# Exploring a minibinder for a DinB-like protein

The target is a DinB-like domain-containing protein from Bacteria candidate phyla: MNFQERVIQMTSRNMEDLFRSARAVPKDKLEWKPVNNGRSALDQLQECAQAPTWFLSMLETRKPPQFDKDLMEKARAERATWKTIDECENVCRKNSERLFEVIKKFPDKDLDVKIALPFGKGMVMSMADIAMAHYWNTTYHLGQINFIQTLYGDLEMH

The starting binder is an 86-residue miniprotein: SFFFFYDPDEMREMMAQSNREFVVEKVLEETGMTREEFMATPQFEKMEQKLGEIIEDYMDGNIDLEQLQEQVDELLKEILAELLNR

The two are predicted to dock like this:
């Protein structure tokens, strides 16, 4: 099993874990923000569903995205329309299938190609980093959602 | 988010923080000043204002990433020239 296949396998398992755990969040807690500037479980699921399209674009172009505020606001407005866990999972699976096809065919020789980011001189990500990004992001948000569950008293593993 | 790509306000803040740290570190390295000494200069306030303008131009789509990096480098050179020619 090569790097591309391992990333796809691990990311697919993470997505299963994420949505299984998310389904334990009751409807009345899905949009609850535990702190003033915190993010709800739904908001985080919406991000996880859309994020594969960001990583796909970077892999296909080998270029950083332009972080245009109007484009980012449009993207935020689009993902805000996904109001249920089922919708977020369906979108996430569709976008991830497209991402995985690109990762599976991604040449080994290009994995070390780097893109610059607008975060000070020397901040870069490799194509290998971008290929793993959906795994890292779903891991992060699974942890965040599990913490939200503890805050409203759900201490079970899901 | 692990990547800050999801929200324009978070992206703006991350760009501001990281580019500020880049400029500050270079100024301290080249001048021998402490961070506190640099933060007390008018050049620090100028840096903050100019970085904000550069980042807003980038997020408005007026400049691309290469132009952002060039403008940050030009700002750094200007600040160093002012501090070293005092």

The binder's aromatic N-terminal loop lies against target helices bearing W54, F55 and W136. Its helices meet two target loops, one around F67 and K69, the other running through P118, F119, G120 and K121. All structures and outcomes here are computed, with no measured affinity behind them.

## Step 1: M59A

What happens if binder M59, in helix 3, shrinks to alanine?

Prediction: The mutation is predicted to be harmful. Methionine lies against target K69, while alanine keeps only the hydrogen bond between their backbones. The lost side-chain contact may account for the cost.

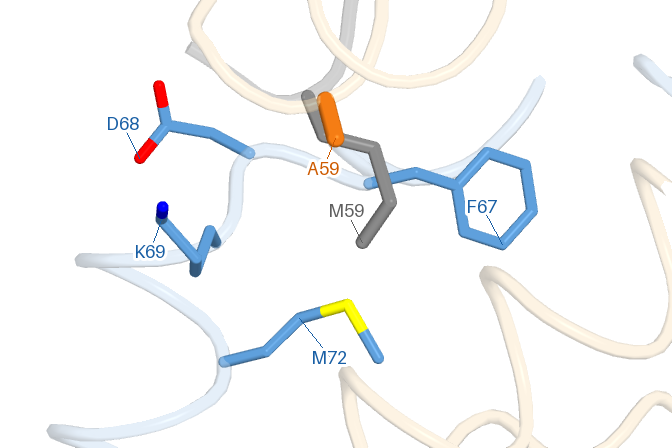
M59A beside target K69 and M72, with the old side chain gray, the new one orange and target residues blue. Throughout, dashed lines are the polar contacts of just the one model drawn; the description keeps to bonds found in a majority of the models.

## Step 2: M59F

How does an aromatic ring fare at the same position?

Prediction: It is computed to be unfavorable. Phenylalanine preserves both the backbone hydrogen bond and the packing with target K69, so the contacts leave this unexplained. Flexible methionine may simply fit better.

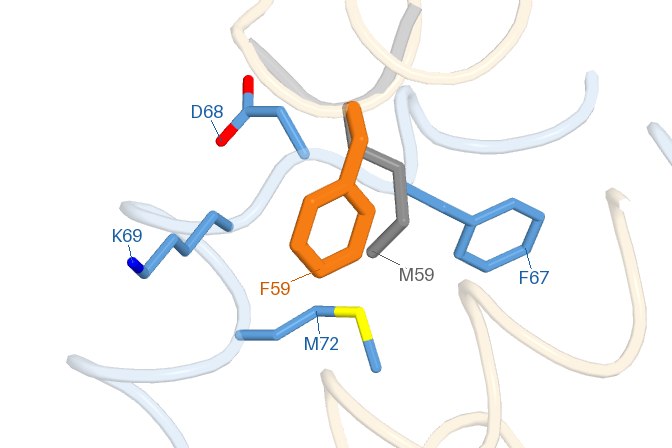
M59F with target F67, D68, K69 and M72.

## Step 3: S1Y/M59K

What about tyrosine at the binder's N-terminus together with lysine at 59?

Prediction: The pair is predicted to destabilize the complex. S1 hydrogen-bonds to target E47; Y1 bonds through backbone to E47, N137 and H141 and rests on Y140. However, binder F3 loses target F55, M125 and A133. Binder K59 keeps methionine's contacts but brings positive charge beside target K69. Either mutation could be responsible, and the starting sequence remains the best design so far.

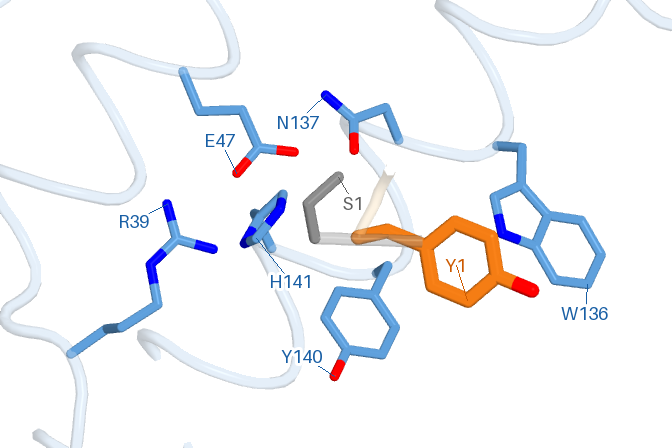
S1Y near target E47, N137, Y140 and H141.

## Step 4: D7V/M15W

What follows from valine in the binder's opening loop and tryptophan in helix 1?

Prediction: The combination is predicted to be strongly deleterious, and the binder shifts on the target. Valine gives up the salt bridge from D7 to target R76 and instead touches target E47 and R79, charged partners poorly suited to it. Tryptophan meets target P118 and F119 as methionine does. Lost charge pairing, added bulk or both may be at fault.

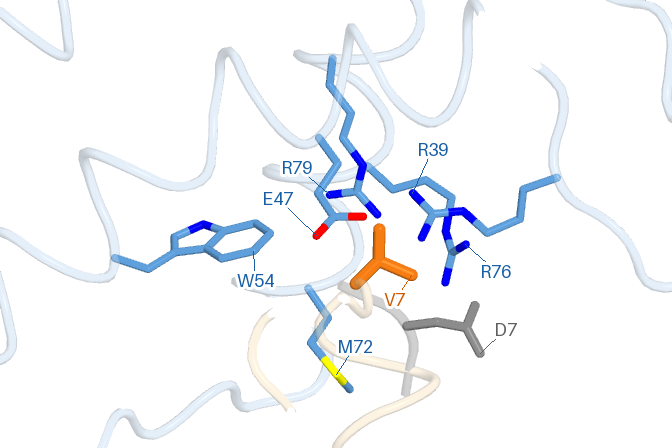
D7V among target E47, R76 and R79.

## Step 5: F22I/D60E

How does the binder respond to isoleucine in helix 1 and a longer acid in helix 3?

Prediction: Together they are computed to be unfavorable. F22 lies on target K121, and isoleucine contacts both G120 and K121. Glutamate keeps the charge of D60 but loses its salt bridge, only grazing target K69. Binder N19 also loses its hydrogen bond to target P118. The two mutations' effects cannot be separated.

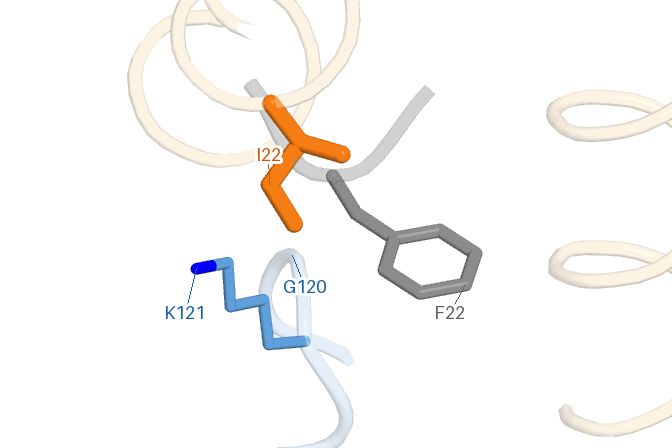
F22I next to target G120 and K121.

## Step 6: N19M

What if binder N19, in helix 1, becomes nonpolar?

Prediction: This is predicted to be harmful. Asparagine hydrogen-bonds to the backbone of target P118 and G120, whereas methionine merely leans on P118. The exposed backbone of this loop probably prefers a polar partner.

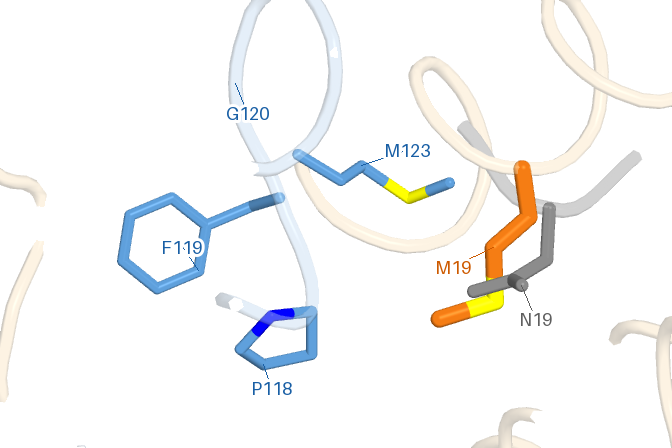
N19M alongside target P118, F119 and G120.

## Step 7: F22M/D60A

What is the effect of methionine at 22 with alanine at 60?

Prediction: The pair is predicted to be neutral and is not carried forward. Methionine covers target G120 as well as K121. Alanine forfeits the salt bridge to target K69 and hardly reaches D68. That bridge may be dispensable, or methionine may offset its loss.

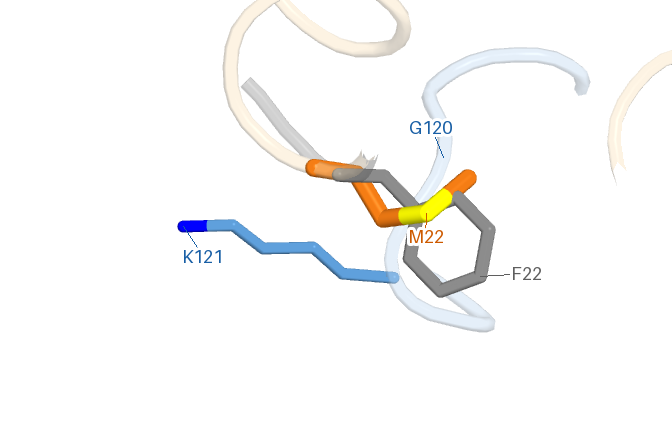
F22M next to target G120 and K121.

## Step 8: F4Y/Q69F

What comes of adding a hydroxyl in the binder's opening loop and an aromatic ring in helix 4?

Prediction: These mutations are predicted to stabilize the complex, giving a new best design so far. F4 has no lasting target contact, but Y4 hydrogen-bonds to target R39, D43 and R79 and packs against R39, E47, W54 and R79. Tyrosine plausibly suits a patch that mixes charges with an aromatic surface.

Binder Q69 only brushes target A116 and L117, while binder F69 settles against A116 and K121. Both mutations add contacts and both are kept, but neither can be credited alone.

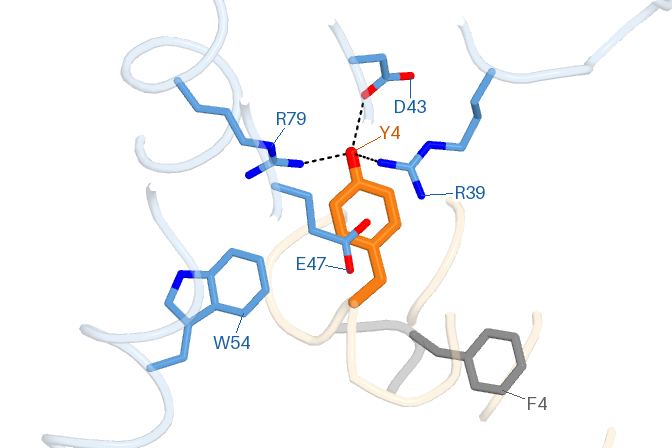
F4Y among target R39, D43, E47, W54 and R79.

## Step 9: P8A

What happens when the proline at the start of binder helix 1 becomes alanine?

Prediction: The change is predicted to be deleterious. Proline sits against target M72 and R76; alanine touches target K69 instead. Binder F2 and F3 also lose contacts, suggesting that the rigid proline helps position the preceding loop.

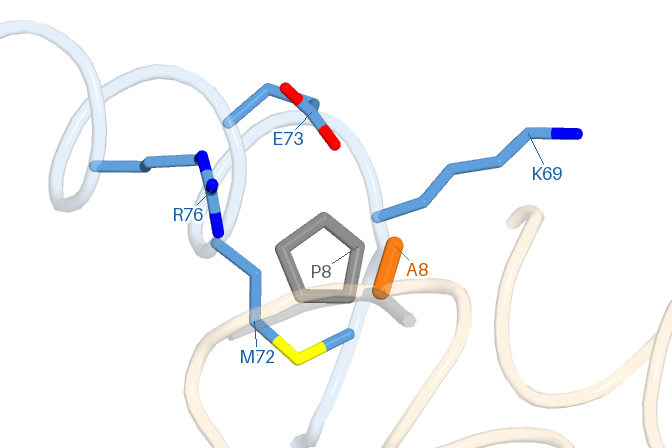
P8A near target K69, M72 and R76.

## Step 10: F22W

How does a larger ring do at binder position 22?

Prediction: Tryptophan is computed to be favorable and joins the best design so far. Where phenylalanine contacts only target K121, it spans G120 and K121 and hydrogen-bonds to the K121 backbone. Isoleucine and methionine also reach G120, so the likelier advantage is the broad ring with its NH donor.

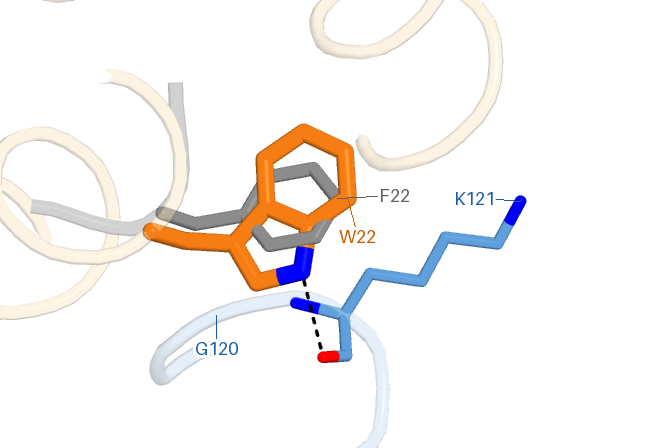
F22W next to target G120 and K121.

## Step 11: W22D/D60Q

What about an acid at 22 combined with an amide at 60?

Prediction: The pair is predicted to destabilize the complex severely. Aspartate scarcely reaches target G120 and K121, losing tryptophan's packing and hydrogen bond without pairing with the lysine. Glutamine drops the salt bridge to target K69 and just skims D68. Since step 7 tolerates losing that bridge, W22D is the likelier cause, though it is not tested alone.

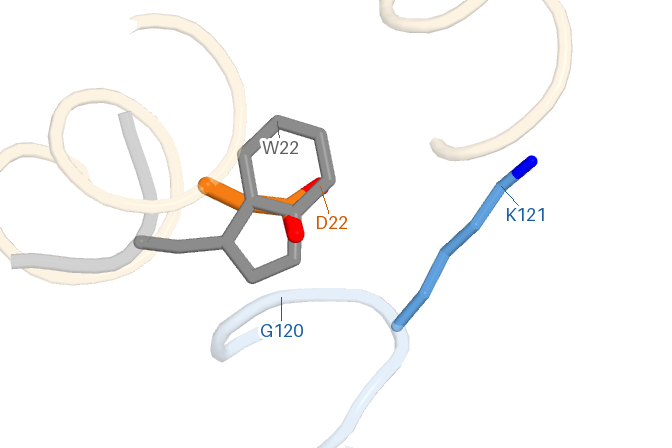
W22D next to target G120 and K121.

## Step 12: F2L/N85G

What do leucine near the binder's N-terminus and glycine near its C-terminus do?

Prediction: Together they are predicted to be harmful. In the best design so far, F2 nestles against target F119, M123 and M125; leucine moves to W136 and Y140. Neither residue at 85 keeps contact with the target. Leaving the methionine-rich patch may be the cost, but glycine could also loosen the binder's last helix.

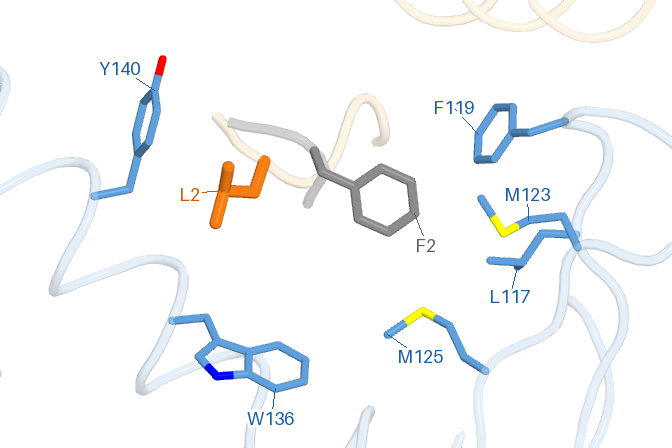
F2L with target F119, M123, M125, W136 and Y140.

## Step 13: M14R

What if binder M14, in helix 1, takes on a positive charge?

Prediction: Arginine is computed to be unfavorable. Methionine presses against target F119, while arginine makes only glancing contact, and binder F2 loses F119 too. This ring appears to favor nonpolar neighbors.

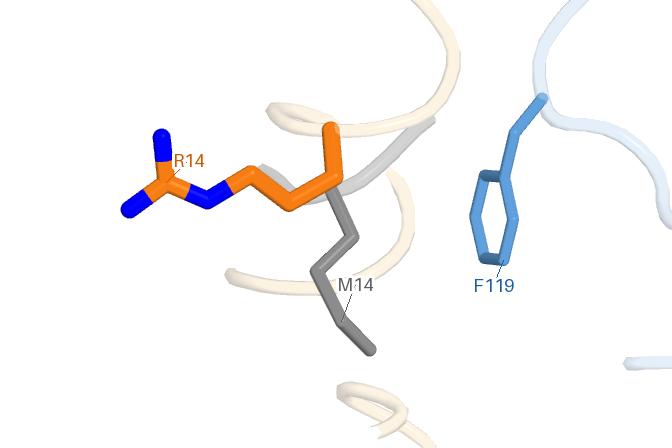
M14R beside target F119.

## Step 14: A81D

What does an acid do at position 81 of binder helix 4?

Prediction: It is predicted to be harmless but brings no gain, so alanine stays. Neither side chain has a stable contact with the target, which probably explains the tolerance.

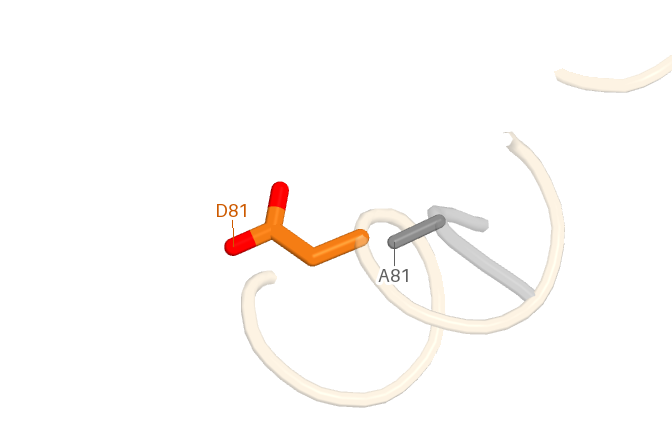
A81D, with no target residue close enough to be drawn.

## Step 15: M15I

How does a branched side chain compare with methionine at binder position 15?

Prediction: Isoleucine is predicted to be deleterious. Both residues touch target P118 and F119, so the local contacts offer no explanation. Binder S1 and F2 lose contacts, hinting that side-chain shape here influences how the N-terminal loop sits.

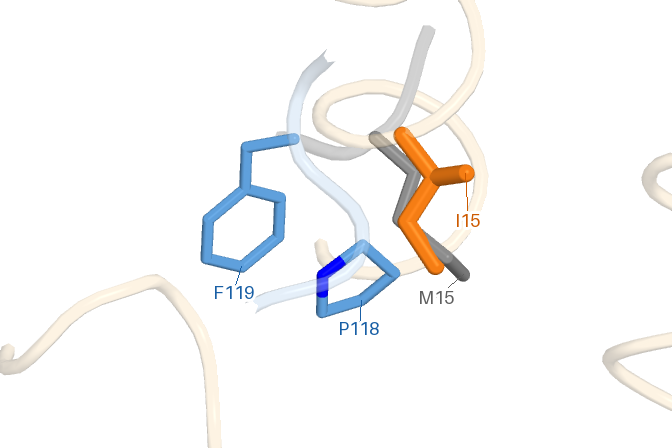
M15I against target P118 and F119.

## Step 16: D73E

What is the result of lengthening the acid at 73 in binder helix 4?

Prediction: The swap is predicted to be neutral, and aspartate is retained. Both acids lie against target K121 and form a salt bridge with it, perhaps because the flexible lysine accommodates either length.

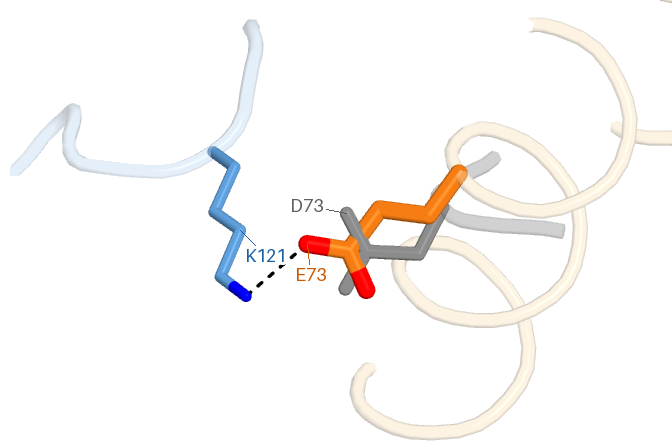
D73E beside target K121.

## The final design

The best design overall carries F4Y/F22W/Q69F. It is predicted to bind far better than the start, with a confidently modelled interface: SFFYFYDPDEMREMMAQSNREWVVEKVLEETGMTREEFMATPQFEKMEQKLGEIIEDYMDGNIDLEQLFEQVDELLKEILAELLNR

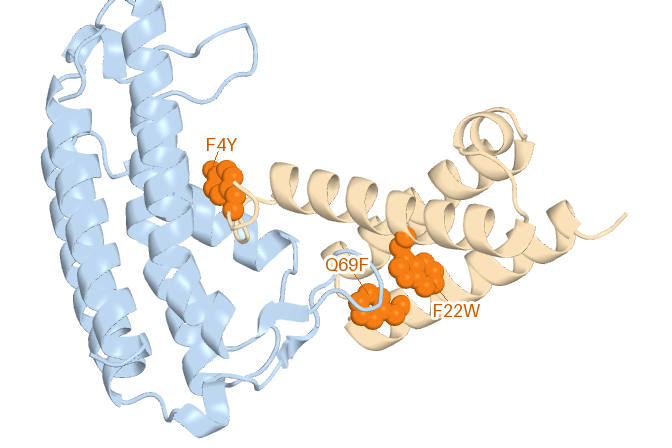
The final complex, with the target pale blue, the binder pale orange and the side chains that differ from the start as orange spheres.

## What this target wants from a binder

The predictions favor an aromatic N-terminal loop. Binder F2, F3 and F5 cover hydrophobic target residues including F55, F119 and M125, while Y4 offers a ring and a hydroxyl to the charged patch around target R39, D43 and R79. Binder D7 pairs with target arginines, and P8 fits against target M72 and R76.

Along the target's 118–121 loop, they favor methionines at binder 14 and 15, a hydrogen-bonding asparagine at 19, tryptophan at 22 and either acid at 73. Binder F69 also lies here, though its benefit is seen only together with Y4. Against target K69, methionine is the preferred residue among those tried at binder 59, while the salt bridge from binder 60 may matter less.

The predictions argue against arginine at 14, isoleucine at 15, removing the amide at 19 and replacing P8 with alanine. The largest predicted losses come from D7V/M15W and W22D/D60Q, each of which removes a salt bridge while sharply changing the size of a side chain facing the target's 118–121 loop.